# Designing a nanobody against a YgjP-like metallopeptidase

The target is a YgjP-like metallopeptidase domain-containing protein from Eubacteriales.

Target sequence: MEGVHITRSRRKSIELSIDDNLQIAVKAPLWVTDRAIDHFIAQKADWISRQKAAKAAYLQAHPPLTEAEVEALRRRAKAELPPRVAYYSQILGVTPTGIKITSAKKRFGSCNGKNSICFSLYLMQYPQAAIDYVVVHELCHIRHHDHSPAFYRLVESVLPDYKERERLLRR

Starting nanobody, numbered sequentially along the chain: QVQLVESGGGLVQAEGSLRLSCLVSGDFFSSAIMGWYRQAPGKQREFVARIIGNTVINYADSVRGRFTISKDNSKKTLYLQMGSLQPEDTAVYYCRLDRAQSYWGQGTQVTVSS

Backbone model:
Amino acid sequence: MEGVHITRSRRKSIELSIDDNLQIAVKAPLWVTDRAIDHFIAQKADWISRQKAAKAAYLQAHPPLTEAEVEALRRRAKAELPPRVAYYSQILGVTPTGIKITSAKKRFGSCNGKNSICFSLYLMQYPQAAIDYVVVHELCHIRHHDHSPAFYRLVESVLPDYKERERLLRR
Amino acid sequence: QVQLVESGGGLVQAEGSLRLSCLVSGDFFSSAIMGWYRQAPGKQREFVARIIGNTVINYADSVRGRFTISKDNSKKTLYLQMGSLQPEDTAVYYCRLDRAQSYWGQGTQVTVSS
């Protein structure tokens, strides 16, 4: 089944979609056989062809970030975030064990149990006020490994306007 | 909140030049991906140019070599210098700022006569 990605789950129906690589994505119930999926795809051949053409036209008109553009964001993150971390670490009296830059799209930062901090390169698309909030947020996790009132009191002690800064990160 | 206001459009003869401006309100300009899109009558809105920081620039093939995107952080203004204009460049040109969501200006009309 070239060009088809099948995901089975506790669902009641088969869903077809076309992904950003113009491949067929199938979400199917656990009980549905590969042969039944092949039949369903064959029945939808005209629809699939039209959806692939529409998706291709959309991607040409609205190109995603190129590898060069992503790497530019990574370089900015690697150059600009460590000084901000150092600045706020002194204010907070904490020391992270390391800084890493990732390409995560689901979150802008994280702090693990060993106080190593990760930042998404996509954070660099946001205003400095929002970037600084994420930096402070993750540094505060060195003191508080939860989102308790004590955690937010610490964030607020450094950034009294943290709620406004957080809103800059949302749609 | 972010507001984008385009200006500089108008009527120009083929082979002429125009400079579009996009004034950005708010504190987001220097860190955002910014760009220009255009929409000709009866067509989908299409990518023209994009800039990240002052150094990473991407152009649509149809405008490469004729258009130059730039920005002035002190004036919070994005520019599109358009040269060697052709009737096919006739469109409404939109400024765009990208982050968690996309912000669009209202557009400025560019009309290129033959």
């Amino acid at each position: 089944m070239e060009g088809v990605h099948i995901t089975r789950s506790r669902r009641k129906s088969i869903e077809l979609s076309i992904d950003d690589n113009l491949q067929i994505a199938v979400k199917a119930p656990l009980w549905v056989t590969d042969r039944a999926i092949d039949h369903f795809i064959a029945q939808k051949a005209d629809w699939i062809s039209r959806q692939k053409a529409a998706k291709a036209a959309y991607l040409q008109a609205h190109p995603p970030l190129t590898e060069a553009e992503v790497e530019a964001l990574r370089r900015r993150a690697k150059a600009e975030l460590p000084p901000r971390v150092a600045y706020y670490s002194q204010i907070l009296g904490v020391t992270p064990t390391g800084i890493k830059i990732t390409s995560a799209k689901k979150r802008f930062g994280s702090c693990n149990g060993k106080n190593s901090i990760c930042f998404s390169l996509y954070l660099m698309q946001y205003p400095q006020a929002a970037i600084d909030y994420v930096v402070v947020h993750e540094l505060c996790h060195i003191r508080h490994h939860d989102h308790s009132p004590a955690f937010y009191r610490l964030v607020e002690s450094v950034l009294p306007d943290y709620k406004e800064r957080e809103r800059l990160l949302r749609r | 909140q972010v507001q984008l206001v385009e200006s500089g459009g108008g009527l120009v003869q083929a082979e002429g030049s125009l400079r579009l401006s996009c004034l950005v309100s708010g504190d987001f300009f220097s860190s955002a991906i910014m760009g220009w899109y255009r929409q000709a009558p009866g067509k989908q809105r299409e990518f023209v140019a994009r800039i990240i920081g002052n150094t990473v620039i991407n152009y649509a093939d149809s405008v490469r070599g004729r258009f130059t995107i730039s920005k002035d952080n002190s004036k919070k203004t994005l520019y599109l210098q358009m040269g060697s204009l052709q009737p096919e460049d006739t469109a409404v040109y939109y400024c765009r700022l990208d982050r968690a969501q996309s912000y669009w200006g209202q557009g400025t009309q560019v009309t290129v006569s033959s």

Every structure and binding effect described here is computed rather than measured.

## The nanobody's three loops

The first mutant, A32->V + I52->L + A100->G, changes one residue in each CDR. The starting design has no reliable docked position, so the old contacts are unknown. The mutant is predicted to bind far better and becomes the working design. L52 rests against the target's E69 and L73, G100 forms a backbone-to-backbone hydrogen bond with target Q125, and V32 makes no lasting contact. Glycine may let the backbone approach more closely, though no mutation can be credited individually.

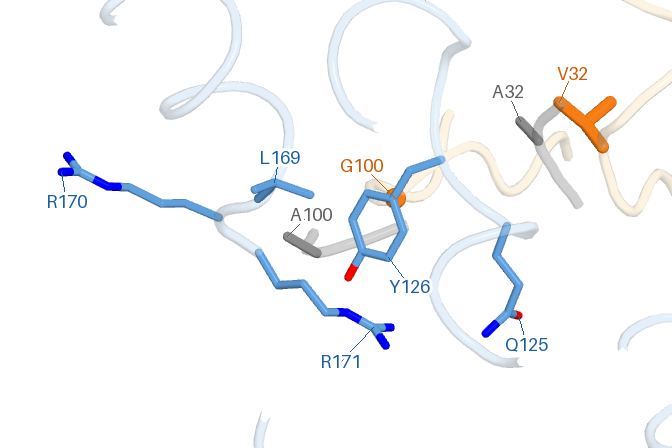
A100->G and A32->V near target Q125, Y126 and R171, with old side chains gray, new ones orange and target residues blue. In every panel, a dashed line is a polar contact in that particular model; the description keeps to bonds found in a majority of the models.

Next comes R99->W, at a CDR3 residue lying against the target's P127. Predicted binding improves, and W99 joins the working design. It touches the same proline, probably offering that ring a broader nonpolar face than arginine does.

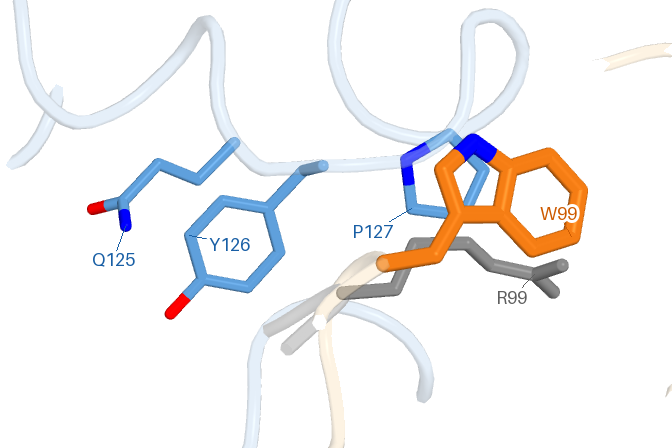
R99->W beside target Q125, Y126 and P127.

## CDR2 and the target's T66–L73 stretch

V56->R + N58->A replaces a valine touching target A68 and E69 and an asparagine touching target T66. This mutant is predicted to bind far worse, and no dependable pose emerges. Arginine may fit poorly where compact valine sat, despite the nearby glutamate, and alanine may be too short to reach T66.

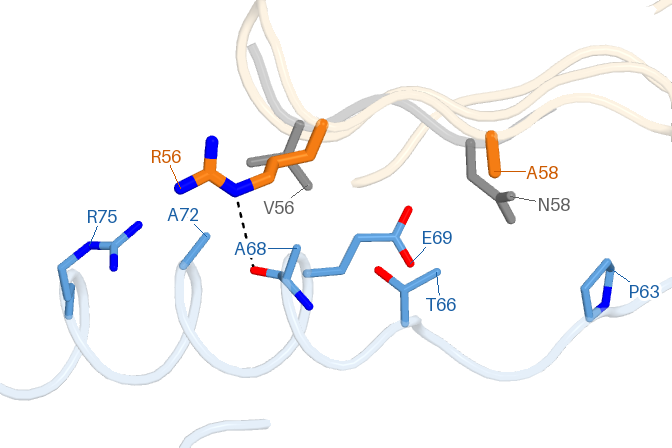
V56->R and N58->A with target T66, A68 and E69.

N58->R + G100->A alters that same T66 contact, along with the glycine bonded to target Q125. The prediction is for worse binding. R58 reaches the target's P63, T66 and P64 backbone, while A100 meets its Y126, R170 and R171. Nanobody F28 and V32 gain contacts too, but the Q125 bond disappears. That loss may outweigh the additions.

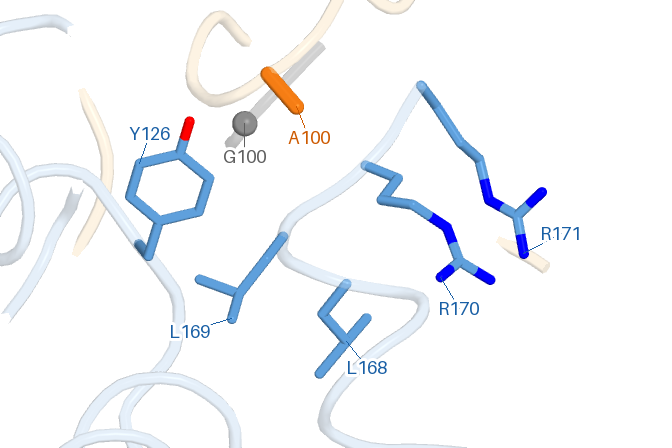
G100->A near target Y126, R170 and R171, with the old binder laid onto the new pose.

In S31->P + L52->F + V56->I, the serine being replaced has a backbone hydrogen bond to target R76, the leucine touches target E69 and L73, and the valine touches A68 and E69. Modelled binding gets worse. F52 adds target A72 and I56 keeps valine's partners, but P31 loses R76. Nanobody N58 trades T66 for a hydrogen bond to E69, and nanobody R50 leaves target L65. The larger side chains may nudge CDR2 out of place.

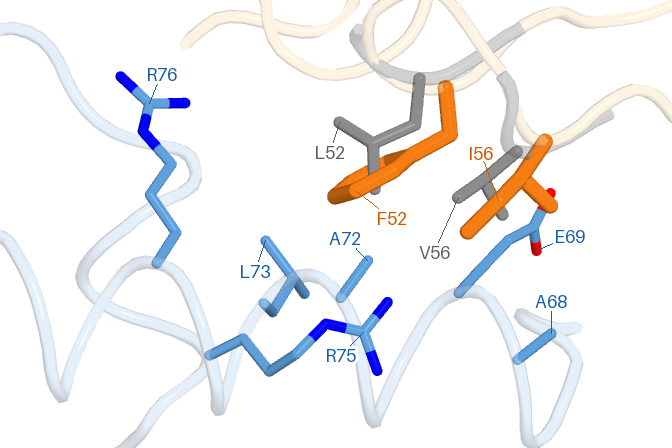
L52->F and V56->I against target A68, E69, A72 and L73.

I33->P + G53->R + V56->L changes an isoleucine that grazes target L65 and Q125, a glycine with no regular partner, and the valine on A68 and E69. It is expected to bind far worse and has no convincing pose. Adding proline and removing glycine both restrict the backbone, so loop shape may be the problem.

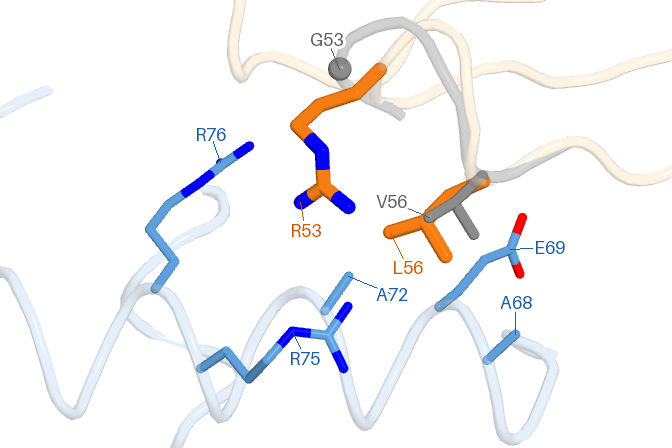
G53->R and V56->L near target E69, A72 and R76, with the mutant laid onto the earlier design's pose.

R50->Q + V56->P + W99->E involves a well-connected arginine. R50 hydrogen-bonds to the backbone of target P63 and P64, lies against L65 and forms a salt bridge with E69. V56 sits on target A68 and E69, and W99 on P127. Predicted binding falls sharply, leaving no trustworthy pose. Glutamine cannot form the salt bridge, and glutamate lacks tryptophan's flat face, so both ends of the interface may suffer.

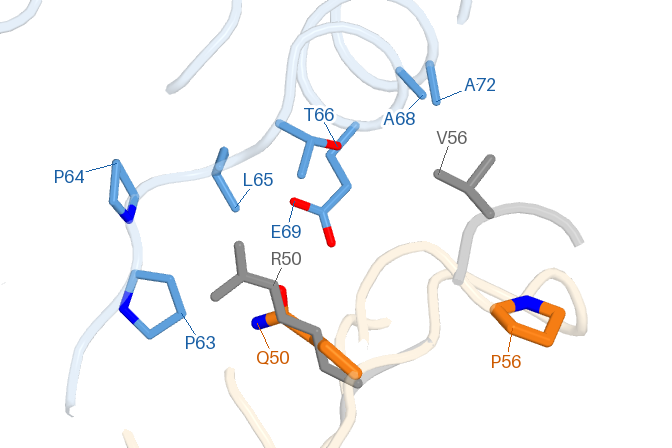
R50->Q and V56->P along target P63–T66 and E69, with the mutant laid onto the earlier design's pose.

V56->H + D98->M pairs another change at the A68 and E69 contact with one at an aspartate that only skims target Q125. The result is much worse predicted binding. H56 touches target A68 and A72 and hydrogen-bonds to R75, but gives up E69, while nanobody N58 loses T66. M98 still skims Q125. The new hydrogen bond may not compensate for the disturbed packing, though the methionine could also be responsible.

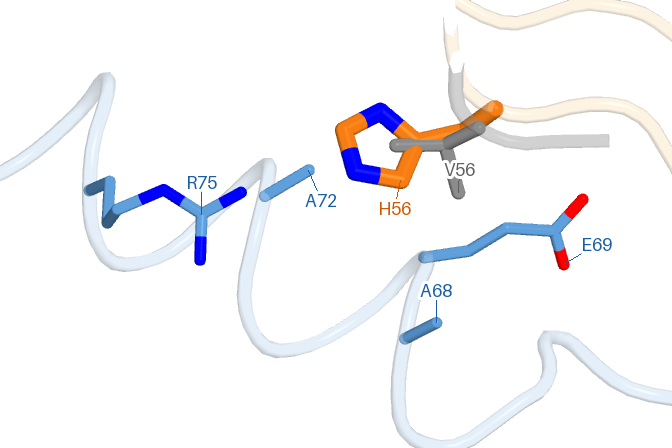
V56->H among target A68, E69, A72 and R75.

## The CDR1 and CDR3 contacts

S31->A + R50->Q + W99->Q changes the serine bonded to target R76, the arginine spanning target P63 to E69, and the tryptophan on P127. This combination is predicted to bind far worse, and its placement is uncertain. Both mutants carrying Q50 also lack W99, so the importance of the arginine and the tryptophan cannot be separated.

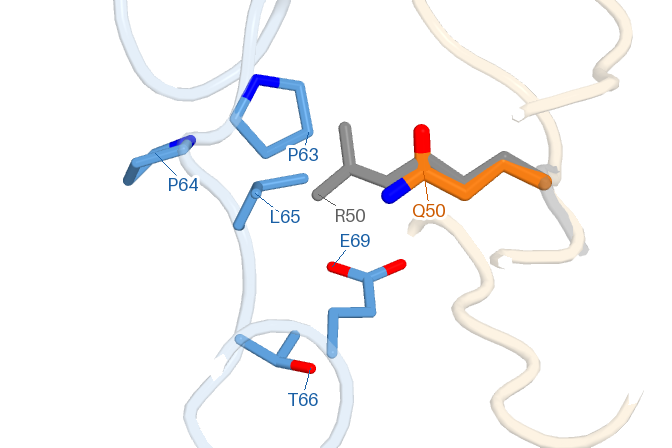
R50->Q near target P63, P64, L65 and E69, with the mutant laid onto the earlier design's pose.

S31->P + G100->V targets two residues that hydrogen-bond through their backbones, to target R76 and Q125 respectively. Computed binding is far worse, with no credible pose. Proline stiffens the backbone and removes its NH, while branched valine may block the close approach that glycine allows.

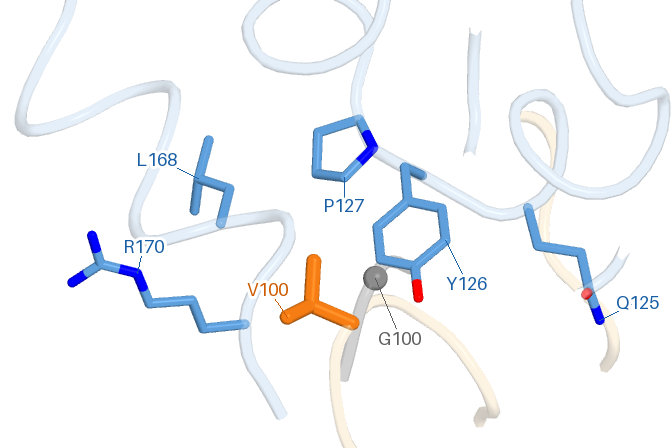
G100->V near target Q125, Y126 and P127.

## Position 33 and the loop edges

I33->V removes one carbon from a side chain in slight contact with target L65 and Q125. The model predicts worse binding. V33 still brushes Q125 but no longer reaches L65. Because this mutation stands alone, it suggests that even a marginal contact benefits from enough side-chain length.

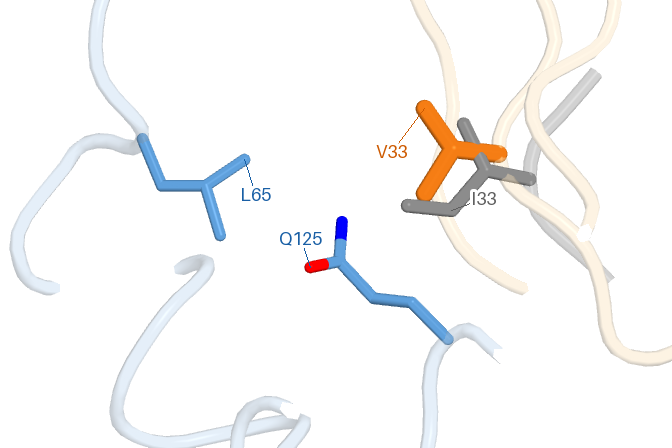
I33->V with target L65 and Q125.

I33->L + N58->H changes that same lightly touching isoleucine and the asparagine on target T66. The pair is predicted to bind better, and both mutations enter the working design. L33 brushes target L65, Q125 and now E69, while H58 stays on T66. A slightly snugger fit is plausible, but the contacts change too little to explain the gain or assign it to either residue.

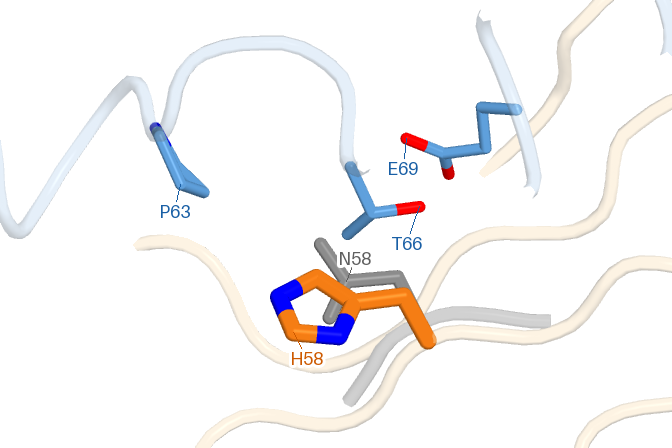
N58->H beside target P63, T66 and E69.

I57->L + S102->P alters a CDR2 residue and a CDR3 residue, neither in consistent contact with the target. Predicted binding is far worse, and the pose becomes unreliable. Direct contacts offer no explanation, though proline could distort the end of CDR3.

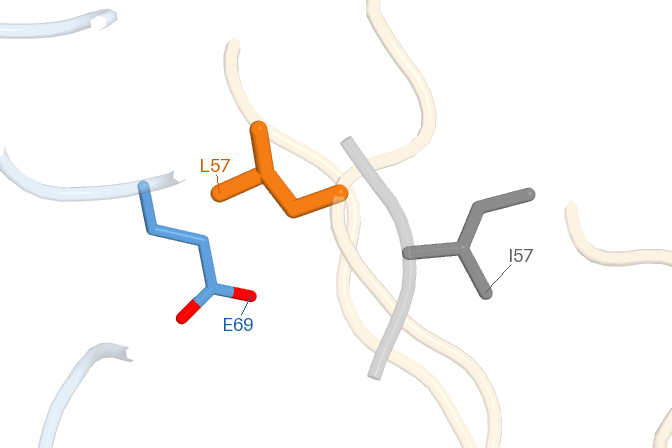
I57->L with target E69.

S31->A + L52->I + G100->A changes the serine bonded to target R76, the leucine on E69 and L73, and the glycine bonded to Q125. The mutant is expected to bind much worse. A31 loses R76, and I52 adds target A72. A100 exchanges Q125 for a backbone hydrogen bond to target Y126 and packing on Y126 and R171, while nanobody F28 and V32 gain contacts. As with the earlier G100->A mutant, the extra contacts may reflect a shifted, less favorable fit.

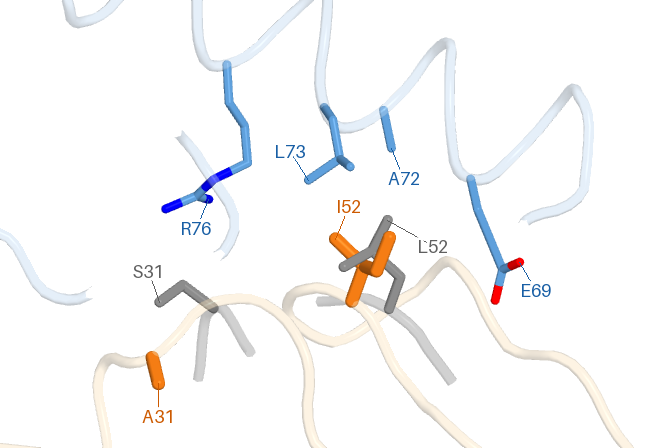
L52->I and S31->A near target E69, A72, L73 and R76.

F28->A removes a CDR1 aromatic ring that has no persistent target contact. Predicted binding is about the same, and the working design keeps F28. Alanine makes no lasting contact either, consistent with a position outside the interface.

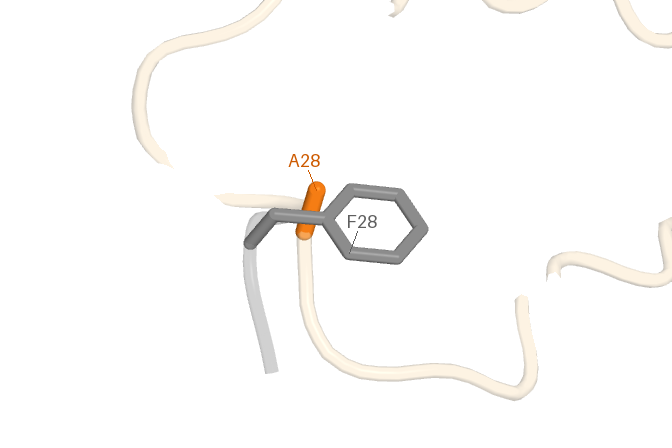
F28->A, with no target residue close enough to draw.

## What this target wants from a binder

The best design carries A32->V + I33->L + I52->L + N58->H + R99->W + A100->G. It is predicted to bind far better than the start, with moderate confidence in the modelled interface.

Final sequence: QVQLVESGGGLVQAEGSLRLSCLVSGDFFSSVLMGWYRQAPGKQREFVARILGNTVIHYADSVRGRFTISKDNSKKTLYLQMGSLQPEDTAVYYCRLDWGQSYWGQGTQVTVSS

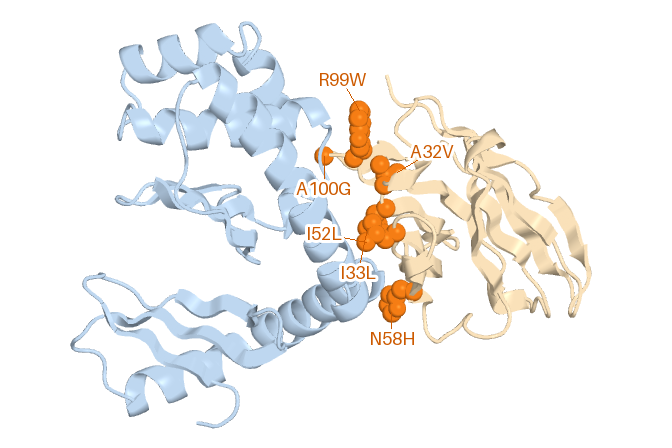
The final complex, with the target pale blue, the nanobody pale orange and side chains that differ from the start as orange spheres.

The predictions favor a CDR2 fitted along the target's P63–L73 stretch. Nanobody R50 supplies positive charge for E69 and hydrogen bonds for the P63 and P64 backbone. Leucine at 52 covers E69 and L73, compact valine at 56 sits on A68 and E69, and histidine at 58 meets T66. Framework F47, never mutated, packs against target P63 and shares a backbone hydrogen bond with A61.

In CDR3, they favor tryptophan at 99 against target P127 and glycine at 100 for the backbone bond to Q125. In CDR1, they favor serine at 31, whose backbone bonds to target R76, and a nonpolar residue longer than valine at 33.

The changes to avoid, on these predictions, are prolines in the loops, replacing R50 or V56, and adding a side chain at 100, although all were tested only in combinations. Extra contacts alone are a poor guide, since several mutants gain them and are still predicted to bind worse.